# Mutating a nanobody against a cyanobacterial Hfq-related protein

The target was an Hfq-related domain-containing protein from Cyanobacteriota.

Target sequence: MQSFFERRGPRLDTTLPSVRHVQELIRIRTPVNVVLLSGKEFDGIIRWQDSHYLAMSTEPGTPLLLISLAAVASLRALS

Starting nanobody, numbered sequentially along the chain: EVQLVESGGGVVQPGGSLRLSCVASRIDFRKNMFAWYRQTPGNQRDWLATISVTGRRKYADSVKGRFTVSRDNAKNTVYLQMNSLRPEDTALYYCRDIRFEYWGQGTLVTVSS

Structure prediction before any mutation:
């Protein structure tokens, strides 16, 4: 029986090519451009992801920007 | 290992201008973002400006309209053009690469009347 140590909820599905692509961008710290459905854009480094959010460093020395995956229109490597 | 070397600091009168340079080596400059910071004694480093791979720029409110960040990919150099300098701009100025988060050694700017 699963215990207190395992969460029973959505997990990051690493079988998805999109998830694996973002994992590689995180690993190599590739700069990305993210465009939101609102049209707002961010350039930065994705530091981590989970099933709901991307955490992006855009202005060093400020808190990470958490971007809801549901709000993302596009994500593009800048290199 | 990434190496960042700032230069161009010096003594200037209020209202004057300086251009700082940050030369980066051992890094794929074209695939990196850079930022400028400054620090006064006893305080943390304050973010001033960031320039992206594509040349998109962002500025802190305290310097917007007076400072301009730019980059020259052919020279592996990031610039900070500082205009309308004030005594409160006196600080040690650092560049930083955002991708790997290395710091330069800093260049001193003194604005004195």
């Amino acid at each position: 029986m699963q215990s207190f140590f395992e969460r029973r909820g959505p997990r990051l599905d690493t079988t998805l090519p999109s998830v694996r692509h973002v994992q590689e961008l995180i690993r190599i710290r590739t700069p990305v451009n993210v465009v939101l459905l609102s049209g707002k854009e961010f350039d930065g480094i994705i530091r981590w992801q989970d099933s709901h959010y991307l955490a992006m460093s855009t202005e060093p020395g400020t808190p990470l920007l958490l971007i809801s995956l549901a709000a993302v229109a596009s994500l593009r490597a800048l290199s | 290992e990434v190496q960042l070397v700032e230069s161009g600091g010096g003594v200037v009168q209020p209202g004057g201008s300086l251009r700082l340079s940050c030369v980066a080596s051992r890094i794929d400059f074209r695939k990196n973002m850079f930022a400028w910071y400054r620090q006064t004694p006893g305080n943390q480093r304050d973010w001033l400006a960031t320039i992206s791979v594509t040349g998109r720029r962002k500025y802190a409110d305290s310097v917007k309209g007076r400072f301009t960040v730019s980059r020259d990919n052919a020279k592996n150099t990031v610039y900070l053009q500082m205009n309308s300098l004030r005594p409160e701009d006196t600080a040690l100025y650092y560049c930083r690469d955002i991708r790997f988060e290395y710091w330069g050694q800093g260049t001193l700017v003194t604005v004195s009347s």

Nothing was measured in a lab: every structure and outcome here is a computer prediction.

## 1. R30S/M33I/I98F

In the binder's CDR1, R30 had no steady contact and M33 lay against target P31, D43 and G44. In CDR3, I98 touched target P60 and hydrogen-bonded through its backbone to target R47. The mutations tightened the predicted grip and were carried forward.

Binder S30 remained uninvolved and I33 kept methionine's partners. F98 lost the hydrogen bond but spread across target T58, E59 and P60, while binder Y37 and R99 lost some packing. The broad ring may have suited this loop, though no mutation was isolated.

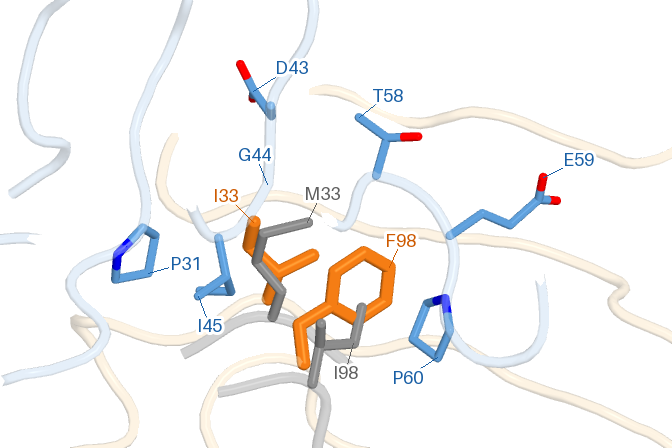
I98F and M33I near target P31, D43, G44 and T58–P60, with old side chains gray, new ones orange and target residues blue. Only one of the repeated predictions is pictured each time, with dashes for its possible hydrogen bonds; some don't hold up in repeat predictions, and the text doesn't count them.

## 2. R96K/E101G

In CDR3, binder R96 rested on target P60, and E101 formed salt bridges with target R29 and R47. With these mutations, predicted binding fell sharply, and no reliable pose emerged. Lysine preserved the charge at 96, so losing the acid at 101 was the likelier cause.

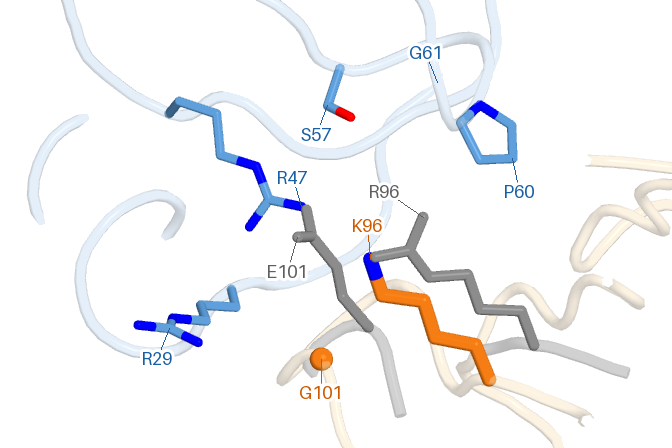
E101G and R96K near target R29, R47 and P60.

## 3. S52G/F98Y

Binder S52, in CDR2, hydrogen-bonded to target D43, while F98 covered target T58–P60. The pair appeared highly detrimental to predicted binding. Y98 kept that packing and regained the backbone bond to target R47, but G52 lost contact. This pointed to the missing serine hydroxyl, without clearing tyrosine.

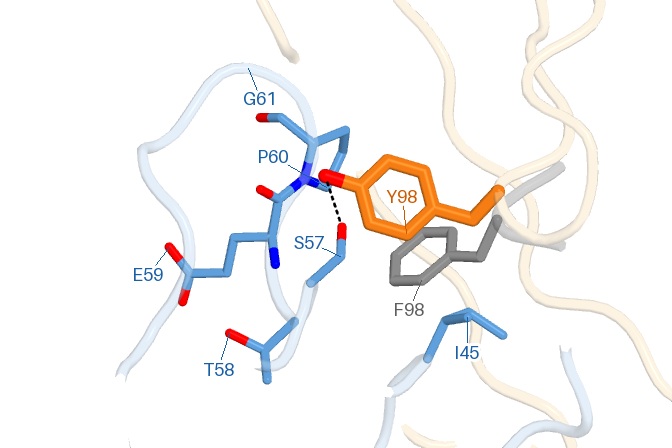
F98Y beside target I45 and S57–G61.

## 4. T54G/R96L/E101Q

Binder T54, in CDR2, grazed target L78, R96 touched target P60, and E101 paired with target R29 and R47. Predicted affinity declined from the best design so far.

Binder L96 still met the proline, but G54 lost contact and F98 left target E59. Q101 only brushed target R47, S57 and P60. A neutral amide cannot form salt bridges, which plausibly contributed.

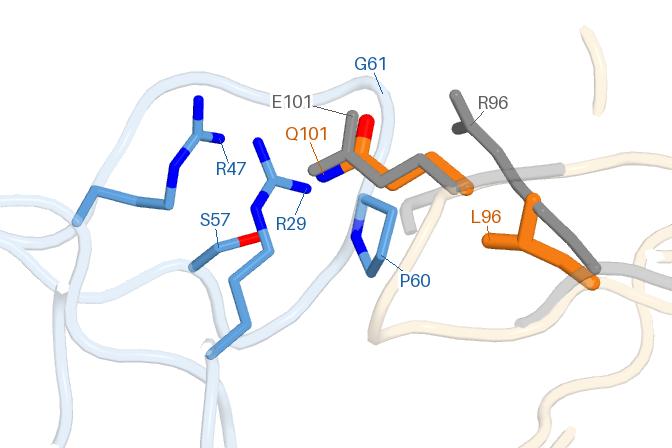
E101Q and R96L near target R29, R47, S57 and P60.

## 5. S52G/V53D/R96L

Binder S52 bonded to target D43, neighboring V53 lay against target P31 and L78, and R96 met target P60. This mutant showed a large loss in computed affinity.

Binder L96 kept its contact, but G52 lost the hydrogen bond. D53 gained a salt bridge to target R76, yet left target P31 and sat near the negative target D43. Repulsion and the missing hydroxyl may have outweighed the new pairing.

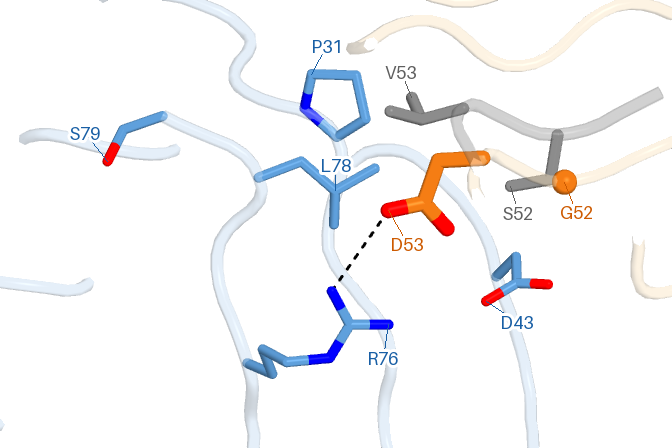
V53D and S52G near target P31, D43, R76 and L78.

## 6. K31R/R56Q/F98M

Binder K31 (CDR1) touched target S79, R56 (CDR2) formed salt bridges with target E41 and D43, and F98 covered target T58–P60. Altering them greatly loosened the predicted grip, leaving no trustworthy pose. Losing either the positive charge facing the acids or the flat ring could have been responsible.

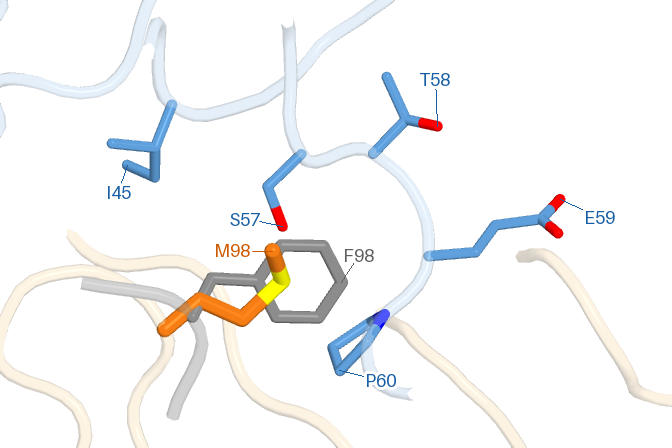
F98M beside target I45 and S57–P60.

## 7. R96F

Binder R96 lay against target P60. With phenylalanine there, predicted binding dropped steeply.

The ring hardly reached the proline, which binder framework residues Y37 and W47 now touched, and binder I33 lost target D43. This lone mutation suggested that a rigid, bulky ring fitted poorly and shifted the surrounding interface.

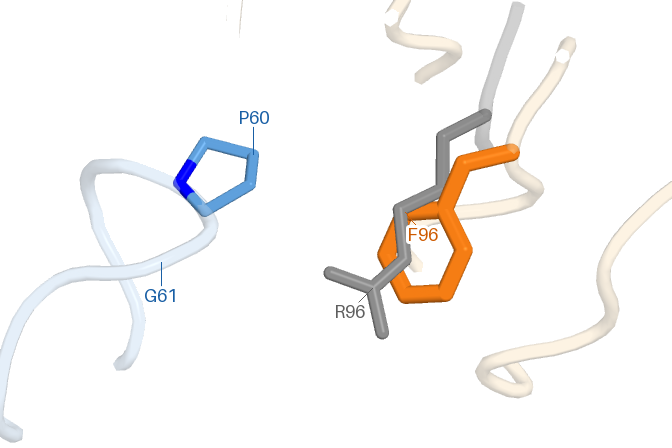
R96F beside target P60 and G61.

## 8. R99K/F100G

In CDR3, binder R99 hydrogen-bonded to the backbone of target I28 and R29, and both it and F100 leaned on target R29. The mutations appeared very damaging to predicted binding, with no dependable pose. Lysine keeps the charge but lacks arginine's fan of hydrogen-bond donors, and glycine offers no ring. Either loss may have mattered.

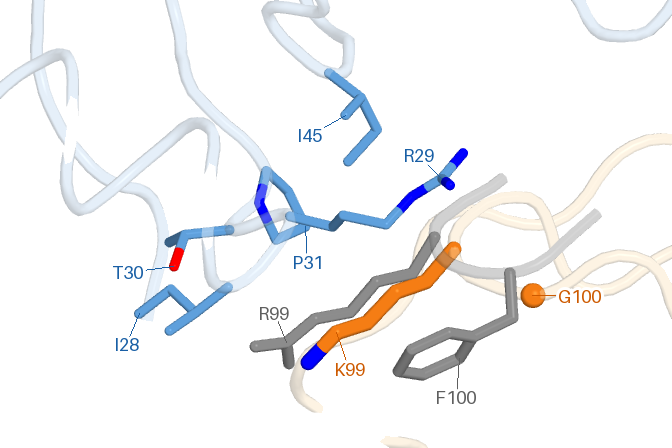
R99K and F100G near target I28–P31 and I45.

## 9. I33V/S52T

Binder I33 sat against target P31, D43 and G44, and S52 bonded to the same aspartate. Computed affinity fell far below the best design so far, and the pose was uncertain. Valine removes a single carbon and threonine adds one, so this patch may demand a close fit.

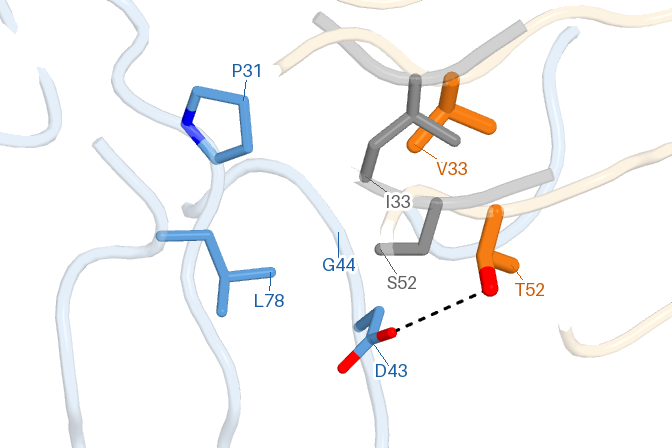
I33V and S52T near target P31, D43, G44 and L78.

## 10. R56Y/R96H/R99L

These binder arginines engaged target E41 and D43 (R56), P60 (R96), and the I28–R29 backbone (R99). The mutant suffered a large predicted loss of affinity and had no convincing pose. Tyrosine cannot form salt bridges and leucine's side chain cannot donate hydrogen bonds, so several anchors probably went together.

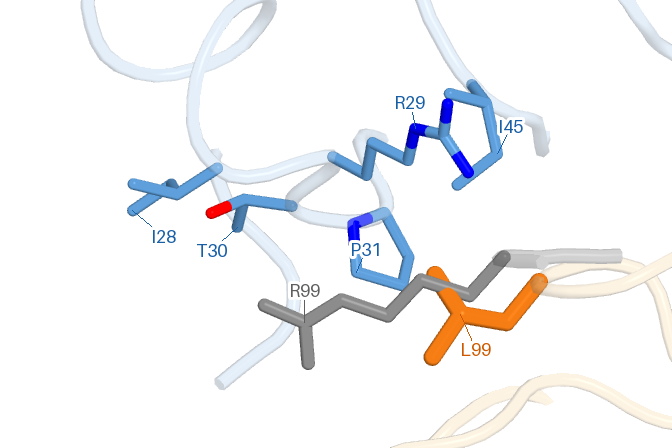
R99L near target I28–P31 and I45.

## 11. R56Q/R96G/F100D

Binder R56 paired with target E41 and D43, R96 touched target P60, and F100 rested on target R29. The modelled grip became far weaker, without a reliable pose. An acid near target R29 might seem attractive, but it evidently could not offset the combined removal of charge and packing.

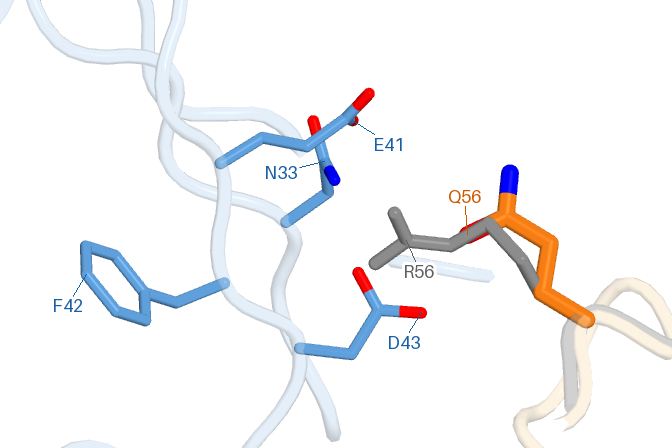
R56Q, laid onto the earlier design's pose, near target N33 and E41–D43.

## 12. R96V

Binder R96 contacted target P60. With valine in its place, predicted binding went up, and the mutation was carried forward.

V96 still met the proline, now joined by framework W103. Binder F98 traded target E59 for G44, and R99 regained target P31. A compact hydrophobic side chain probably let its neighbors settle where phenylalanine had not. Leucine, tried only in combinations, could not be judged separately.

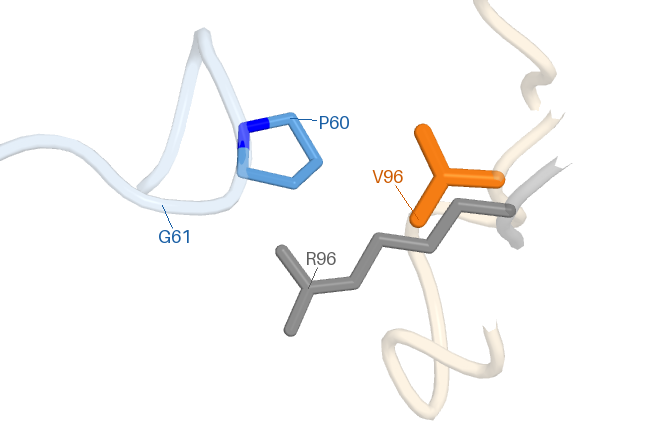
R96V beside target P60 and G61.

## 13. N32D/F98S/R99P

Binder N32, in CDR1, skimmed target P31. F98 lay on target G44, I45, T58 and P60, and R99 held the target's I28–R29 backbone. The combination appeared severely detrimental to predicted binding and gave no credible pose. Serine removed the ring, while proline lacks both arginine's donors and a backbone NH, so CDR3 likely lost much of its hold.

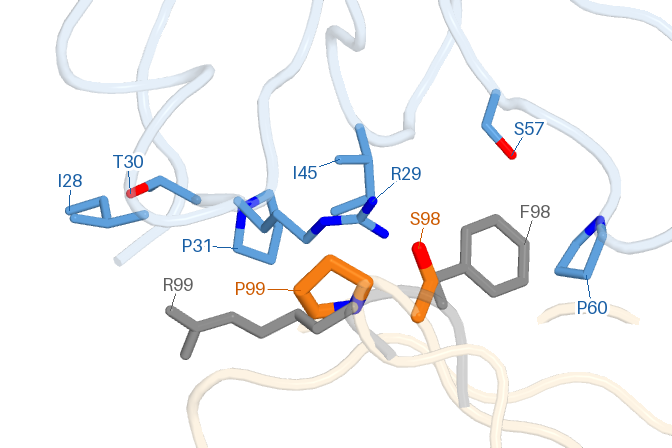
F98S and R99P, laid onto the earlier design's pose, near target I28–P31, I45 and P60.

## 14. F34Y/D97E

Binder F34, in CDR1, had no steady target contact, and D97, in CDR3, only grazed target P60. Predicted affinity improved over the best design so far, and both mutations were carried forward. Neither new residue touched the target steadily, so the contacts did not explain the gain. An effect on the binder's own loops was possible.

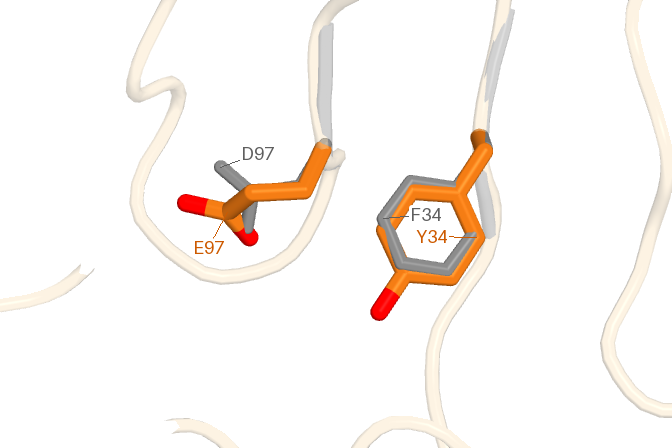
D97E and F34Y, with no target residue close enough to be drawn.

## 15. V53E/R99S/F100E

Binder V53 touched target P31 and L78, R99 engaged target I28, R29 and P31, and F100 lay on target R29. The mutant showed a steep loss of computed affinity, with no dependable pose. Acids replaced nonpolar packing, one potentially near target D43, and serine was probably too short to reproduce arginine's bonds.

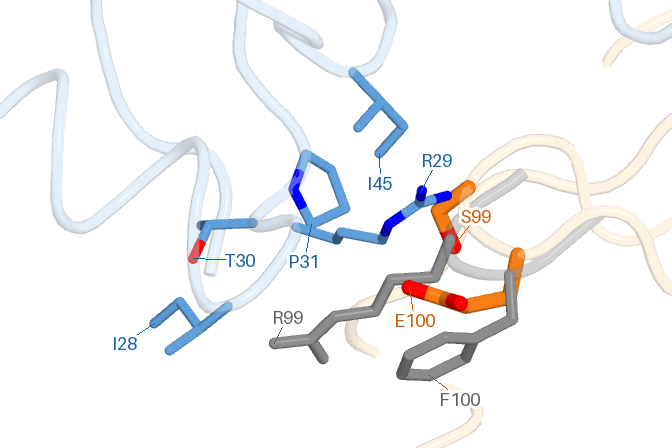
R99S and F100E, laid onto the earlier design's pose, near target I28–P31 and I45.

## 16. R99M/E101D

Binder R99 bonded to the target's I28–R29 backbone. E101 paired with target R47, hydrogen-bonded to target S57 and touched target P60. Changing both greatly weakened the predicted grip and left the pose unresolved. Methionine offers length without donors, and aspartate offers charge with less reach, so either could have fallen short.

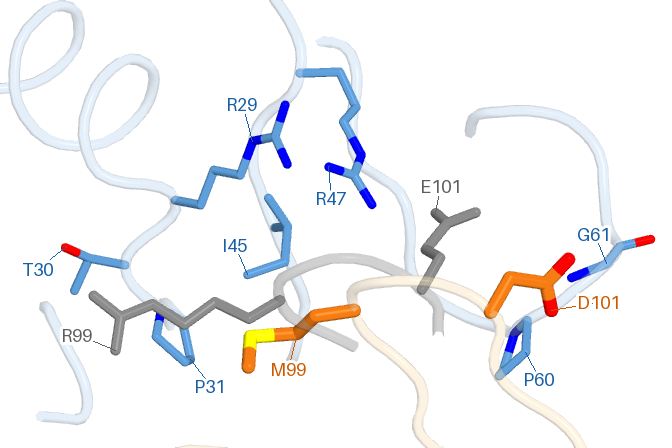
R99M and E101D near target R29, P31, R47 and P60.

## 17. S52I/R99P

Binder S52 hydrogen-bonded to target D43, and R99 to the target's I28–R29 backbone. With these mutations, predicted binding plunged, and no reliable pose remained. Neither replacement side chain can hydrogen-bond, and their shapes may also have crowded the site or distorted CDR3.

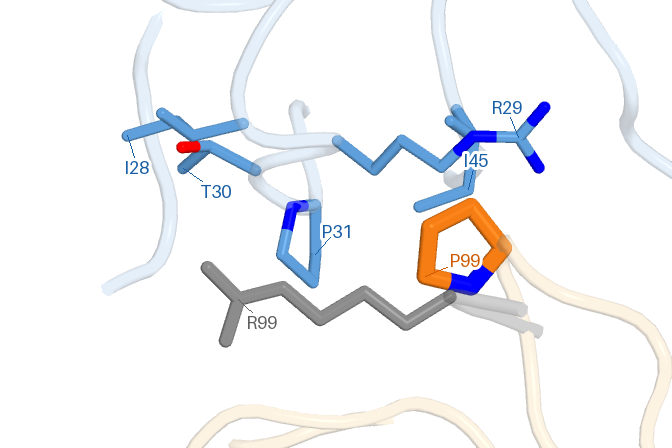
R99P, laid onto the earlier design's pose, near target I28–P31 and I45.

## The best design and what the target wants

Mutant 14 was the overall best, carrying R30S/M33I/F34Y/R96V/D97E/I98F. It had a confidently modelled interface and was predicted to bind far better than the starting nanobody.

Final sequence: EVQLVESGGGVVQPGGSLRLSCVASRIDFSKNIYAWYRQTPGNQRDWLATISVTGRRKYADSVKGRFTVSRDNAKNTVYLQMNSLRPEDTALYYCVEFRFEYWGQGTLVTVSS

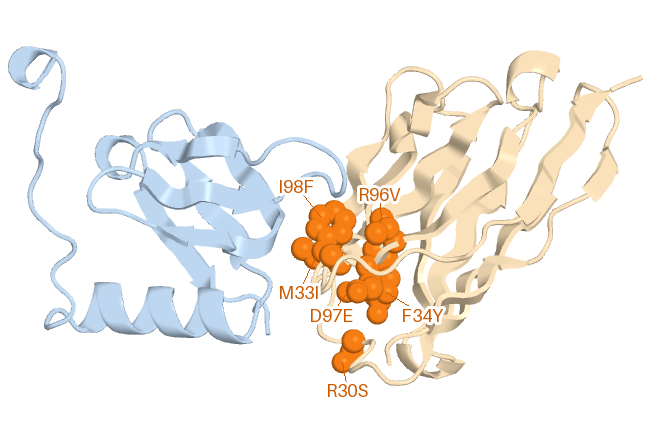
The whole final complex, with the target pale blue, the binder pale orange and side chains that differ from the start as orange spheres.

Around target P60, the predictions favored a compact hydrophobic residue at binder 96 and phenylalanine at 98, supported by binder Y37, W47 and W103. Around target P31, they favored nonpolar packing from binder I33 and V53.

They also favored keeping the binder's polar anchors: the small hydroxyl of S52 for target D43, positive R56 for target E41 and D43, and negative E101 for target R47. Binder R99 held the target's I28–R29 backbone, with the F100 ring alongside. Every mutant that changed one of these anchors fared worse, although each carried other mutations too.

The predictions argued against a bulky ring at binder 96, an acid at 53 or 100, and loss of the ring at 98. Only the effects at 96 were isolated. Even mild-looking swaps at the anchors, such as arginine to lysine or serine to threonine, were best avoided.